# Shaping a minibinder for a Bacillota AAA family ATPase

The starting design is a 79-residue minibinder that lays three helices against an AAA family ATPase from Bacillota.

Target sequence, possibly one domain of the protein: MLKKFAVENFKNFQERIVLDLSDTNKYTFNSQLISNNIAQDIVIFGKNGSGKSNLCYAIMDIINNLTNYDKTIPDIHPMVNLNSDKDFASFHYEFAFSDHTLTYDYKKNAKNEFLIETLKIDHEEYIHYNYQDDCGFTKLPGTETLNTKLDTKTLSFVKYVAANSVLQDQEINNVFLEFIDYVKRMLMFYSLKENKYYGYTIGSEDIMDKIVRMGKLKDFEKFLCSLELPCQLESEMINGRHEVYVIFTHGKARFYDIASTGTKALTLFYYWLIQANQASLIIMDEFDAFYHYELSETIVKTILQSVKGQAIFTSHNTGLMNNTLFRPDCLYILSKKGLHPLSHLTDKELREAHNLQKMYKAGAFDEEG

Starting binder sequence: SLHEQWPEALEREEELHEQMEELIERKKAEFAAQGEYLSVIAVWDRIDNNPEWRAIQQGSVATYMLMKELEAQIEAANQ

Backbone model:
């Protein structure tokens, strides 16, 4: 699981910003949000110019290092802060895998060139590369004969080791492979209108064709029925694509021709949900910008019940700031003073009976200047 | 200024959410008076073409787009 993330000198984050998911309390309600003392599911709220989307892009930057996924859809290149004297951004990830801790650190310049890359397992350096000196090492068992000279600044040495090694079943190698697998299964949804993804899958403009091709049309019908939107759906192949119809007593209509804006939003959400069931981490950036509060709660509840991986939501909707779906150590505020859970923004002991949204609107979590 | 426009946009977003909730509750009560007991999601589906609802939705989209534009300008000024 992702335990901690930090970034420095990236976009609007000149100073180091830290997301510490291990900074949890001993609440007895909504205990399913915590796994092995790590927050599995969180919501991040932000004030003026806080950079919630930039934080999400920063967390997802690791995919650029360790995968070959399509980079042309989102703007995910490191962008160095223009007010800084440093010409590089620094990234820090910490993971918990079984009884092991893995840390992954790297620095990149504005040209997306590496300066340094380090991987530690249980505080011991297993992989290191200095790109200025074009030298490094790997101590992973079975990598002893690997050529350790890259002659490039744009290739991750960790990715090179993962791609050019046959790692046998040993404890340290299994931790490394769990890390690589975690990164390959990260997924970000960041545009409700454009169906944009970043990670192991790419969004599709033909959502209904994809749902049918996945054999999920009847499951989607049941999903809508469970939300009190019963309909009978059938598909027909037309011009090499599946068209979906709503069946009535005396005819049929194309699903998207008659679907409400709410049903179209739920269709997009259903498509995200069936993509996300294998995700290690889901990031849903501003997923609720246009929705009635109860629809936003339904989306969150469904993800919390159905997705086994970690989830990070970002929202402008303070209706999600509640103890019904979440808890004070899983609700974060991003501000000029950093990123903190509600439990750290007040001297008051927060309890299940508290109305967190009302407290927020009353200024209980405001920062002093 | 940008720092004044952002708080105003956030307040407007909150007002539009309150108007959305009020309209949904009012329409839910109207359906109940006719013998139809609908969830909030079902009410939203039934009123999708209602002019007051459409105006709120258009306002919410416009406010969101303004907030994204202001956010981009604030970030550019701070870099």
């Amino acid at each position: 699981m992702l335990k901690k993330f930090a970034v420095e000198n990236f976009k609007n984050f000149q100073e180091r910003i830290v997301l510490d998911l291990s900074d949890t309390n001993k609440y007895t309600f909504n205990s399913q949000l915590i796994s092995n003392n790590i927050a599995q599911d969180i919501v991040i709220f932000g004030k003026n110019g806080s950079g919630k989307s930039n934080l999400c892009y920063a967390i997802m930057d690791i995919i650029n290092n360790l995968t070959n996924y399509d980079k042309t859809i989102p703007d995910i290149h490191p962008m160095v802060n223009l007010n800084s004297d440093k010409d590089f951004a620094s990234f820090h990830y910490e993971f918990a895998f079984s009884d092991h801790t893995l840390t992954y650190d790297y620095k990149k310049n504005a040209k997306n060139e590496f300066l340094i890359e380090t991987l530690k397992i249980d505080h011991e350096e297993y992989i290191h590369y200095n790109y200025q000196d074009d030298c490094g090492f790997t101590k992973l068992p079975g990598t002893e004969t690997l050529n350790t000279k890259l002659d490039t600044k744009t290739l991750s040495f960790v990715k090179y080791v993962a791609a050019n090694s046959v790692l046998q079943d040993q404890e340290i190698n299994n931790v490394f492979l769990e890390f690589i697998d975690y990164v390959k299964r990260m997924l970000m949804f960041y545009s409700l209108k454009e169906n944009k993804y970043y990670g192991y899958t790419i969004g599709s403009e033909d959502i209904m064709d994809k749902i049918v091709r996945m054999g999920k049309l009847k499951d989607f019908e049941k999903f809508l029925c469970s939300l009190e939107l019963p309909c009978q759906l059938e598909s027909e192949m037309i011009n090499g694509r599946h068209e979906v119809y709503v069946i009535f007593t005396h005819g049929k209509a194309r699903f998207y021709d008659i679907a409400s804006t709410g049903t179209k939003a739920l269709t997009l959400f259903y498509y995200w949900l069936i993509q996300a069931n294998q995700a290690s981490l889901i990031i849903m950036d501003e997923f609720d910008a246009f929705y009635h509060y109860e629809l936003s709660e339904t989306i969150v509840k469904t993800i919390l019940q159905s997705v086994k991986g970690q989830a990070i939501f970002t929202s402008h909707n303070t209706g999600l700031m509640n103890n019904t779906l979440f808890r004070p150590d899983c609700l974060y505020i991003l501000s000029k003073k950093g990123l903190h859970p509600l439990s750290h923004l007040t001297d008051k002991e927060l309890r299940e009976a508290h109305n967190l949204q009302k407290m927020y609107k009353a200024g209980a979590f405001d920062e002093e200047g | 200024s940008l720092h004044e426009q952002w708080p105003e946009a956030l307040e407007r977003e909150e007002e539009l959410h309150e108007q959305m909730e009020e309209l949904i509750e009012r329409k839910k009560a109207e359906f109940a008076a006719q013998g139809e007991y609908l969830s909030v999601i079902a009410v939203w589906d039934r009123i999708d073409n209602n002019p007051e609802w459409r105006a709120i939705q258009q306002g919410s989209v416009a406010t969101y787009m303004l907030m994204k534009e202001l956010e981009a300008q604030i970030e550019a000024a701070n870099q």

On binder helix 1, W6 meets target N48, while M20 and I24 lie against target H292. Helix 2 sets I41 against target L229 and W44 against target Y291 and L295, and binder D45 and D48 hydrogen-bond to the target's S260 to T263 stretch. Helix 3 covers target F290 and E286, and the binder's tail reaches target L82 and N83.

All structures and outcomes here are computed, and none has been measured in an assay.

## 1. P7D/V40A

Binder P7, in helix 1, has no steady partner, and V40, in helix 2, rests on target H292 and E294. If P7D/V40A goes into the binder, is the predicted complex more or less stable?

More stable, so this variant becomes the running best. D7 meets target N48, and A40 retains contact with target E294. Binder H3, W6 and L10 gain contacts with target N48, K47 and H316, respectively. Removing proline may regularize helix 1, and alanine may let helix 2 sit closer, but neither mutation is tested alone.

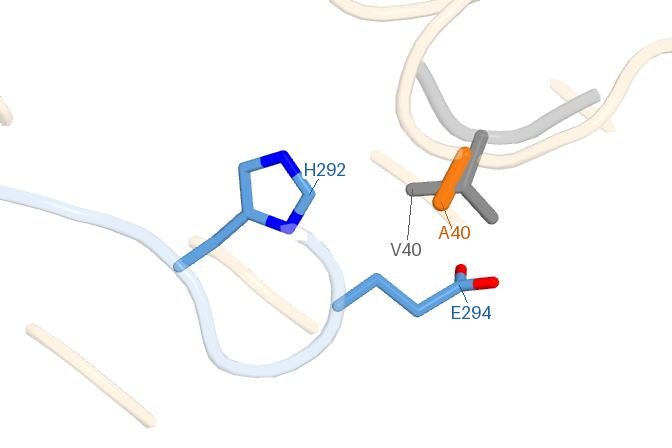
Binder V40A beside target H292 and E294, with the old side chain gray, the new one orange and target residues blue. In every panel, a dashed line is a polar contact in that particular model; the description keeps to bonds found in a majority of the models.

## 2. S39R

Binder S39, in the loop before helix 2, hydrogen-bonds to target E228 through both backbone and side chain. Is the S39R variant expected to keep, gain or lose binding?

It is expected to lose binding, so serine stays. R39 preserves the backbone bond and forms a salt bridge with target E294, but binder W6 loses target G49 and binder L10 loses target H316. Accommodating the long side chain may shift the binder at the expense of helix 1.

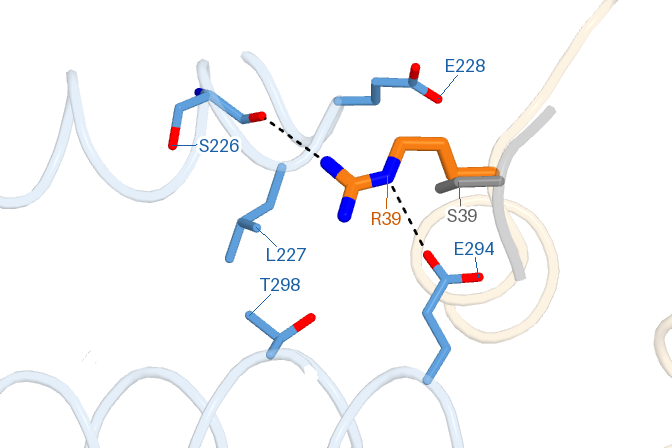
Binder S39R with target S226, L227, E228, E294 and T298.

## 3. L10M

Binder L10, in helix 1, leans on target H316. Is the L10M variant predicted to bind less well than the running best?

No, about as well, and leucine is retained. M10 also reaches target H316, though binder W53 loses contact with target H292. A flexible nonpolar side chain of similar size apparently does the same job.

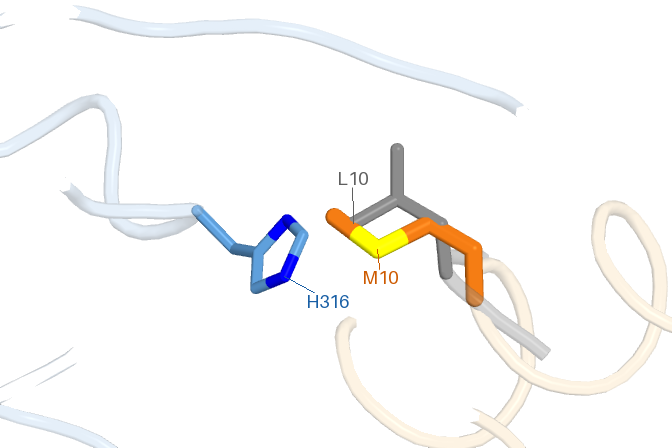
Binder L10M next to target H316.

## 4. A40Q/A42L

In binder helix 2, A40 contacts target E294, and A42 just grazes target E228 and L229. With A40Q/A42L, would the modelled complex be more or less stable?

Far less stable, and both alanines stay. The variant cannot be placed reliably on the target, so there are no new contacts to interpret. Added bulk may keep helix 2 from seating, although either mutation could be responsible.

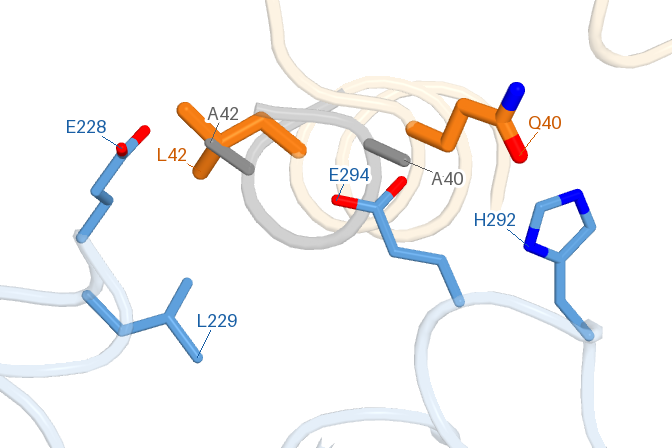
Binder A40Q/A42L with target E228, L229, H292 and E294.

## 5. L10V/A40M

Binder L10 sits against target H316, and binder A40 against target E294. Should the L10V/A40M variant be expected to keep, gain or lose binding?

The prediction is a loss, and neither mutation is kept. V10 leaves target H316 and only brushes target N48, while M40 still meets target E294. Binder H17 gains target Y293, but the losses include the hydrogen bond from binder Y64 to target E286. Valine may be too short, or methionine too bulky; the pairing leaves this open.

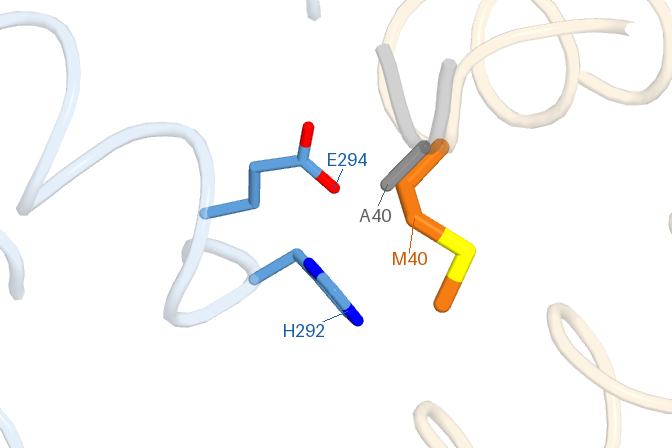
Binder A40M beside target H292 and E294.

## 6. K68F/E71D

In binder helix 3, K68 forms a salt bridge with target E286, while E71 holds a like charge near that same glutamate. Is the K68F/E71D variant predicted to bind less well than the running best?

Yes, far less well, so the running best stands. No dependable binding arrangement emerges. Phenylalanine removes the positive charge and aspartate preserves the negative one, plausibly leaving repulsion from target E286 uncompensated. The separate effects of the mutations are unknown.

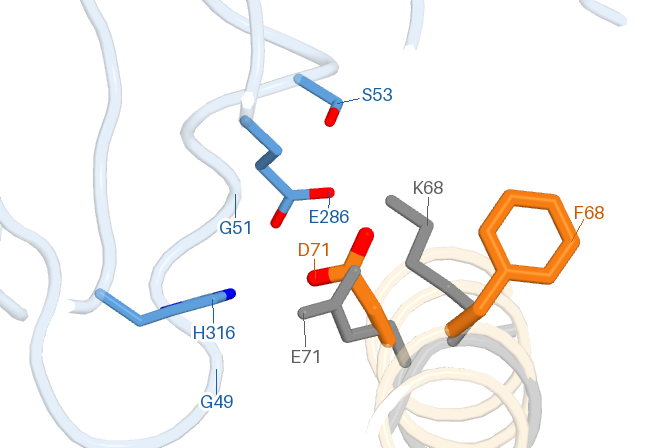
Binder K68F/E71D, laid onto the earlier design's pose, with target G49, G51, S53, E286 and H316.

## 7. S60I

Binder S60, in helix 3, hydrogen-bonds to the backbone of target A289. If S60I goes in, is the computed complex more or less stable?

More stable, and S60I joins P7D/V40A in the running best. I60 lies against target F290, suggesting that nonpolar contact with this ring is worth more than serine's hydrogen bond. Helix 1 also adjusts: binder E13 bonds to target H316, M20 meets target Y291, and E21 bonds to the backbone of target Y293. Some contacts lapse, including that between binder H3 and target N48.

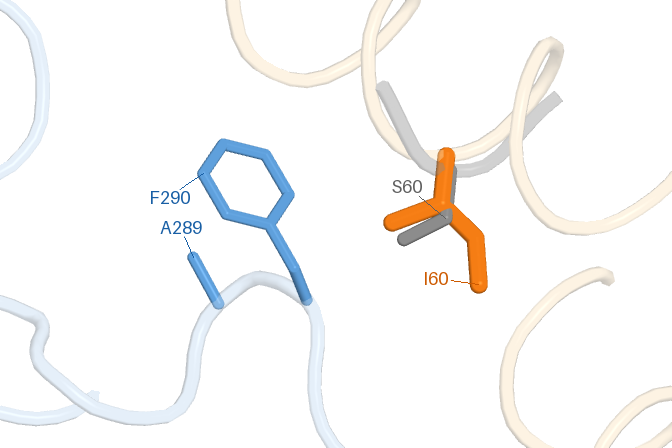
Binder S60I with target A289 and F290.

## 8. E75L

Late in binder helix 3, E75 touches target N12 and H77 and hydrogen-bonds to the target's N12 backbone and N54. Is the E75L variant expected to keep, gain or lose binding?

It is expected to keep it, and the mutation is not carried forward. L75 settles against target N12 and G49. The backbones of binder I41 and Q79 gain bonds to target E294 and N83, while binder M20 loses target Y291. The gains and losses seem to cancel.

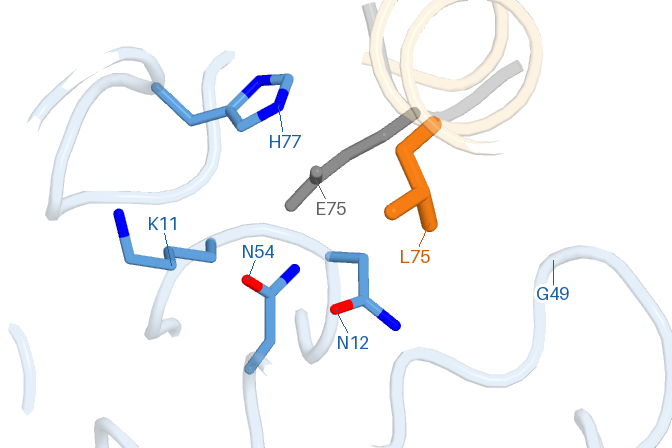
Binder E75L among target K11, N12, G49, N54 and H77.

## 9. I24D/Q57F

In the running best, I24 in helix 1 has no consistent target contact, and Q57 in helix 3 only skims target F290. Is the I24D/Q57F variant predicted to bind less well?

Yes, far less well, and it is set aside. F57 contacts target T261 and F290, and D24 hardly reaches target H292. Meanwhile, binder H17, M20 and E21 lose their contacts with target A289, Y291 and Y293. The new ring may wedge helix 1 away, or aspartate may unsettle that helix, but the variant cannot distinguish these explanations.

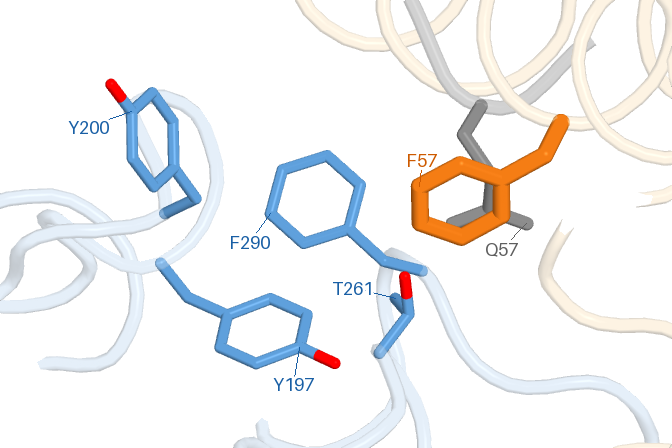
Binder Q57F with target Y197, Y200, T261 and F290.

## 10. M20I

Binder M20, in helix 1, lies across target Y291 and H292. Would M20I make the predicted complex more or less stable?

Less stable, so methionine remains. I20 makes only glancing contact with target H292. Binder E21 loses that histidine, and binder A40 and W44 lose hydrogen bonds to target E294 and T261. Isoleucine is also nonpolar, but its shorter, branched shape probably lacks the reach needed here.

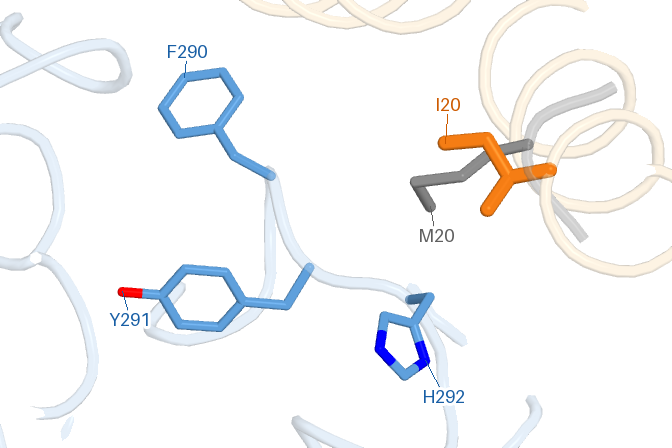
Binder M20I near target F290, Y291 and H292.

## 11. E13W

Binder E13, in helix 1, hydrogen-bonds to target H316. Does the prediction have the E13W variant keeping, gaining or losing binding?

Gaining it, so E13W enters the running best. W13 fits against target A289, H316 and N317 and hydrogen-bonds to the A289 backbone. Tryptophan probably suits this site because it combines a broad ring with an NH donor. Binder H3 and W6 regain target N48 and H316, and the backbone of binder I41 bonds to target E294.

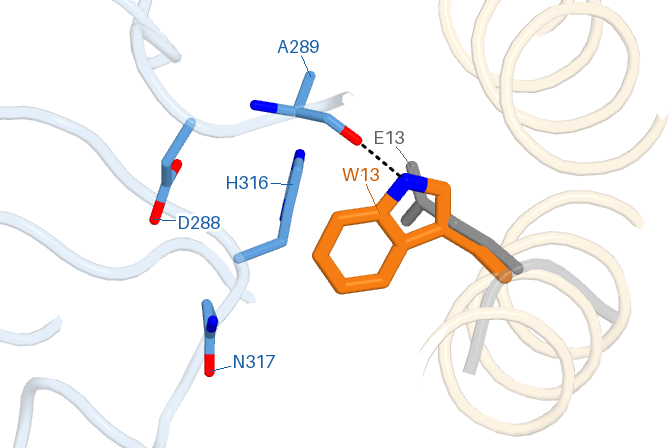
Binder E13W with target D288, A289, H316 and N317.

## 12. A40P

At the start of binder helix 2, A40 touches target E294 and bonds to it through the backbone. Is the A40P variant expected to bind less well than the running best?

Yes, less well, and alanine stays. P40 still touches target E294, but the backbone bonds from binder positions 40 and 41 disappear. Proline has no backbone NH to donate, which likely spoils the way the helix end holds this carboxylate.

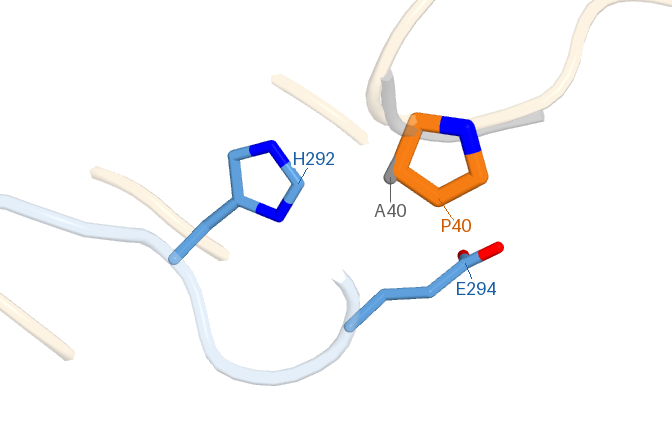
Binder A40P beside target H292 and E294.

## 13. E36I/S39T

In the binder loop before helix 2, E36 has no lasting target partner, and the S39 backbone bonds to target E228. If E36I/S39T goes in, is the modelled complex more or less stable?

About equally stable, leaving the running best unchanged. I36 finds no steady partner either, and T39 only grazes target E228 and E294. The backbone bond seems dispensable in this pairing, perhaps because threonine is compact enough to leave the wider interface undisturbed.

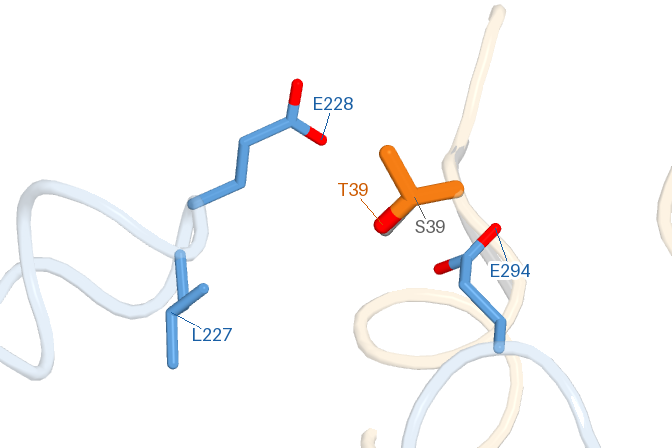
Binder S39T with target L227, E228 and E294.

## What the target wants

The best design overall carries P7D/E13W/V40A/S60I. It is predicted to bind far better than the start, with a confidently modelled interface.

Its sequence: SLHEQWDEALERWEELHEQMEELIERKKAEFAAQGEYLSAIAVWDRIDNNPEWRAIQQGIVATYMLMKELEAQIEAANQ

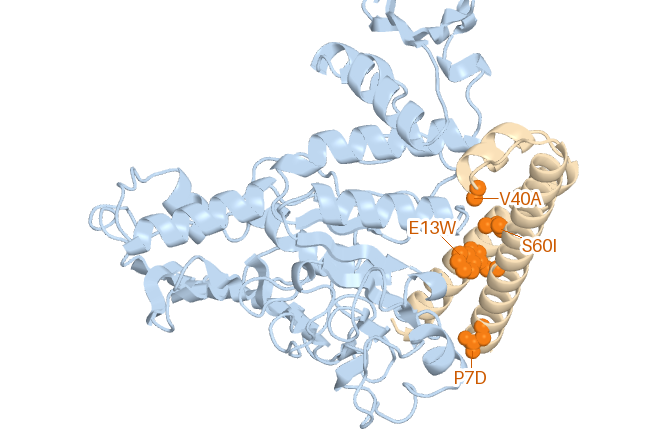
The whole final complex, with the target pale blue, the binder pale orange and side chains that differ from the start as orange spheres.

The predictions favor nonpolar and aromatic side chains around the target's A289 to H292 loop and H316. Binder helix 1 supplies leucine or methionine at 10, tryptophan at 13 and a long, flexible methionine at 20. Helix 2 adds W44, with I41 against nearby target leucines, and helix 3 gathers I60, V61 and Y64 around target F290.

Polar contacts accompany this core. Binder D45 and D48 bond to the target's S260 to T263 stretch, though neither is varied, and binder K68 offers a positive charge to target E286. Near target E294, the predictions favor a small binder residue at 39 and alanine, with its free backbone NH, at 40. Aspartate at 7 is supported only together with V40A, while position 75 accepts glutamate or leucine.

On the binder, the predictions disfavor arginine at 39, proline at 40 and isoleucine at 20. Paired mutations warn, less specifically, against bulk at 40 and 42, valine at 10, losing the charge at 68, and I24D/Q57F. A new local contact appears to help only when the rest of the binder stays well seated.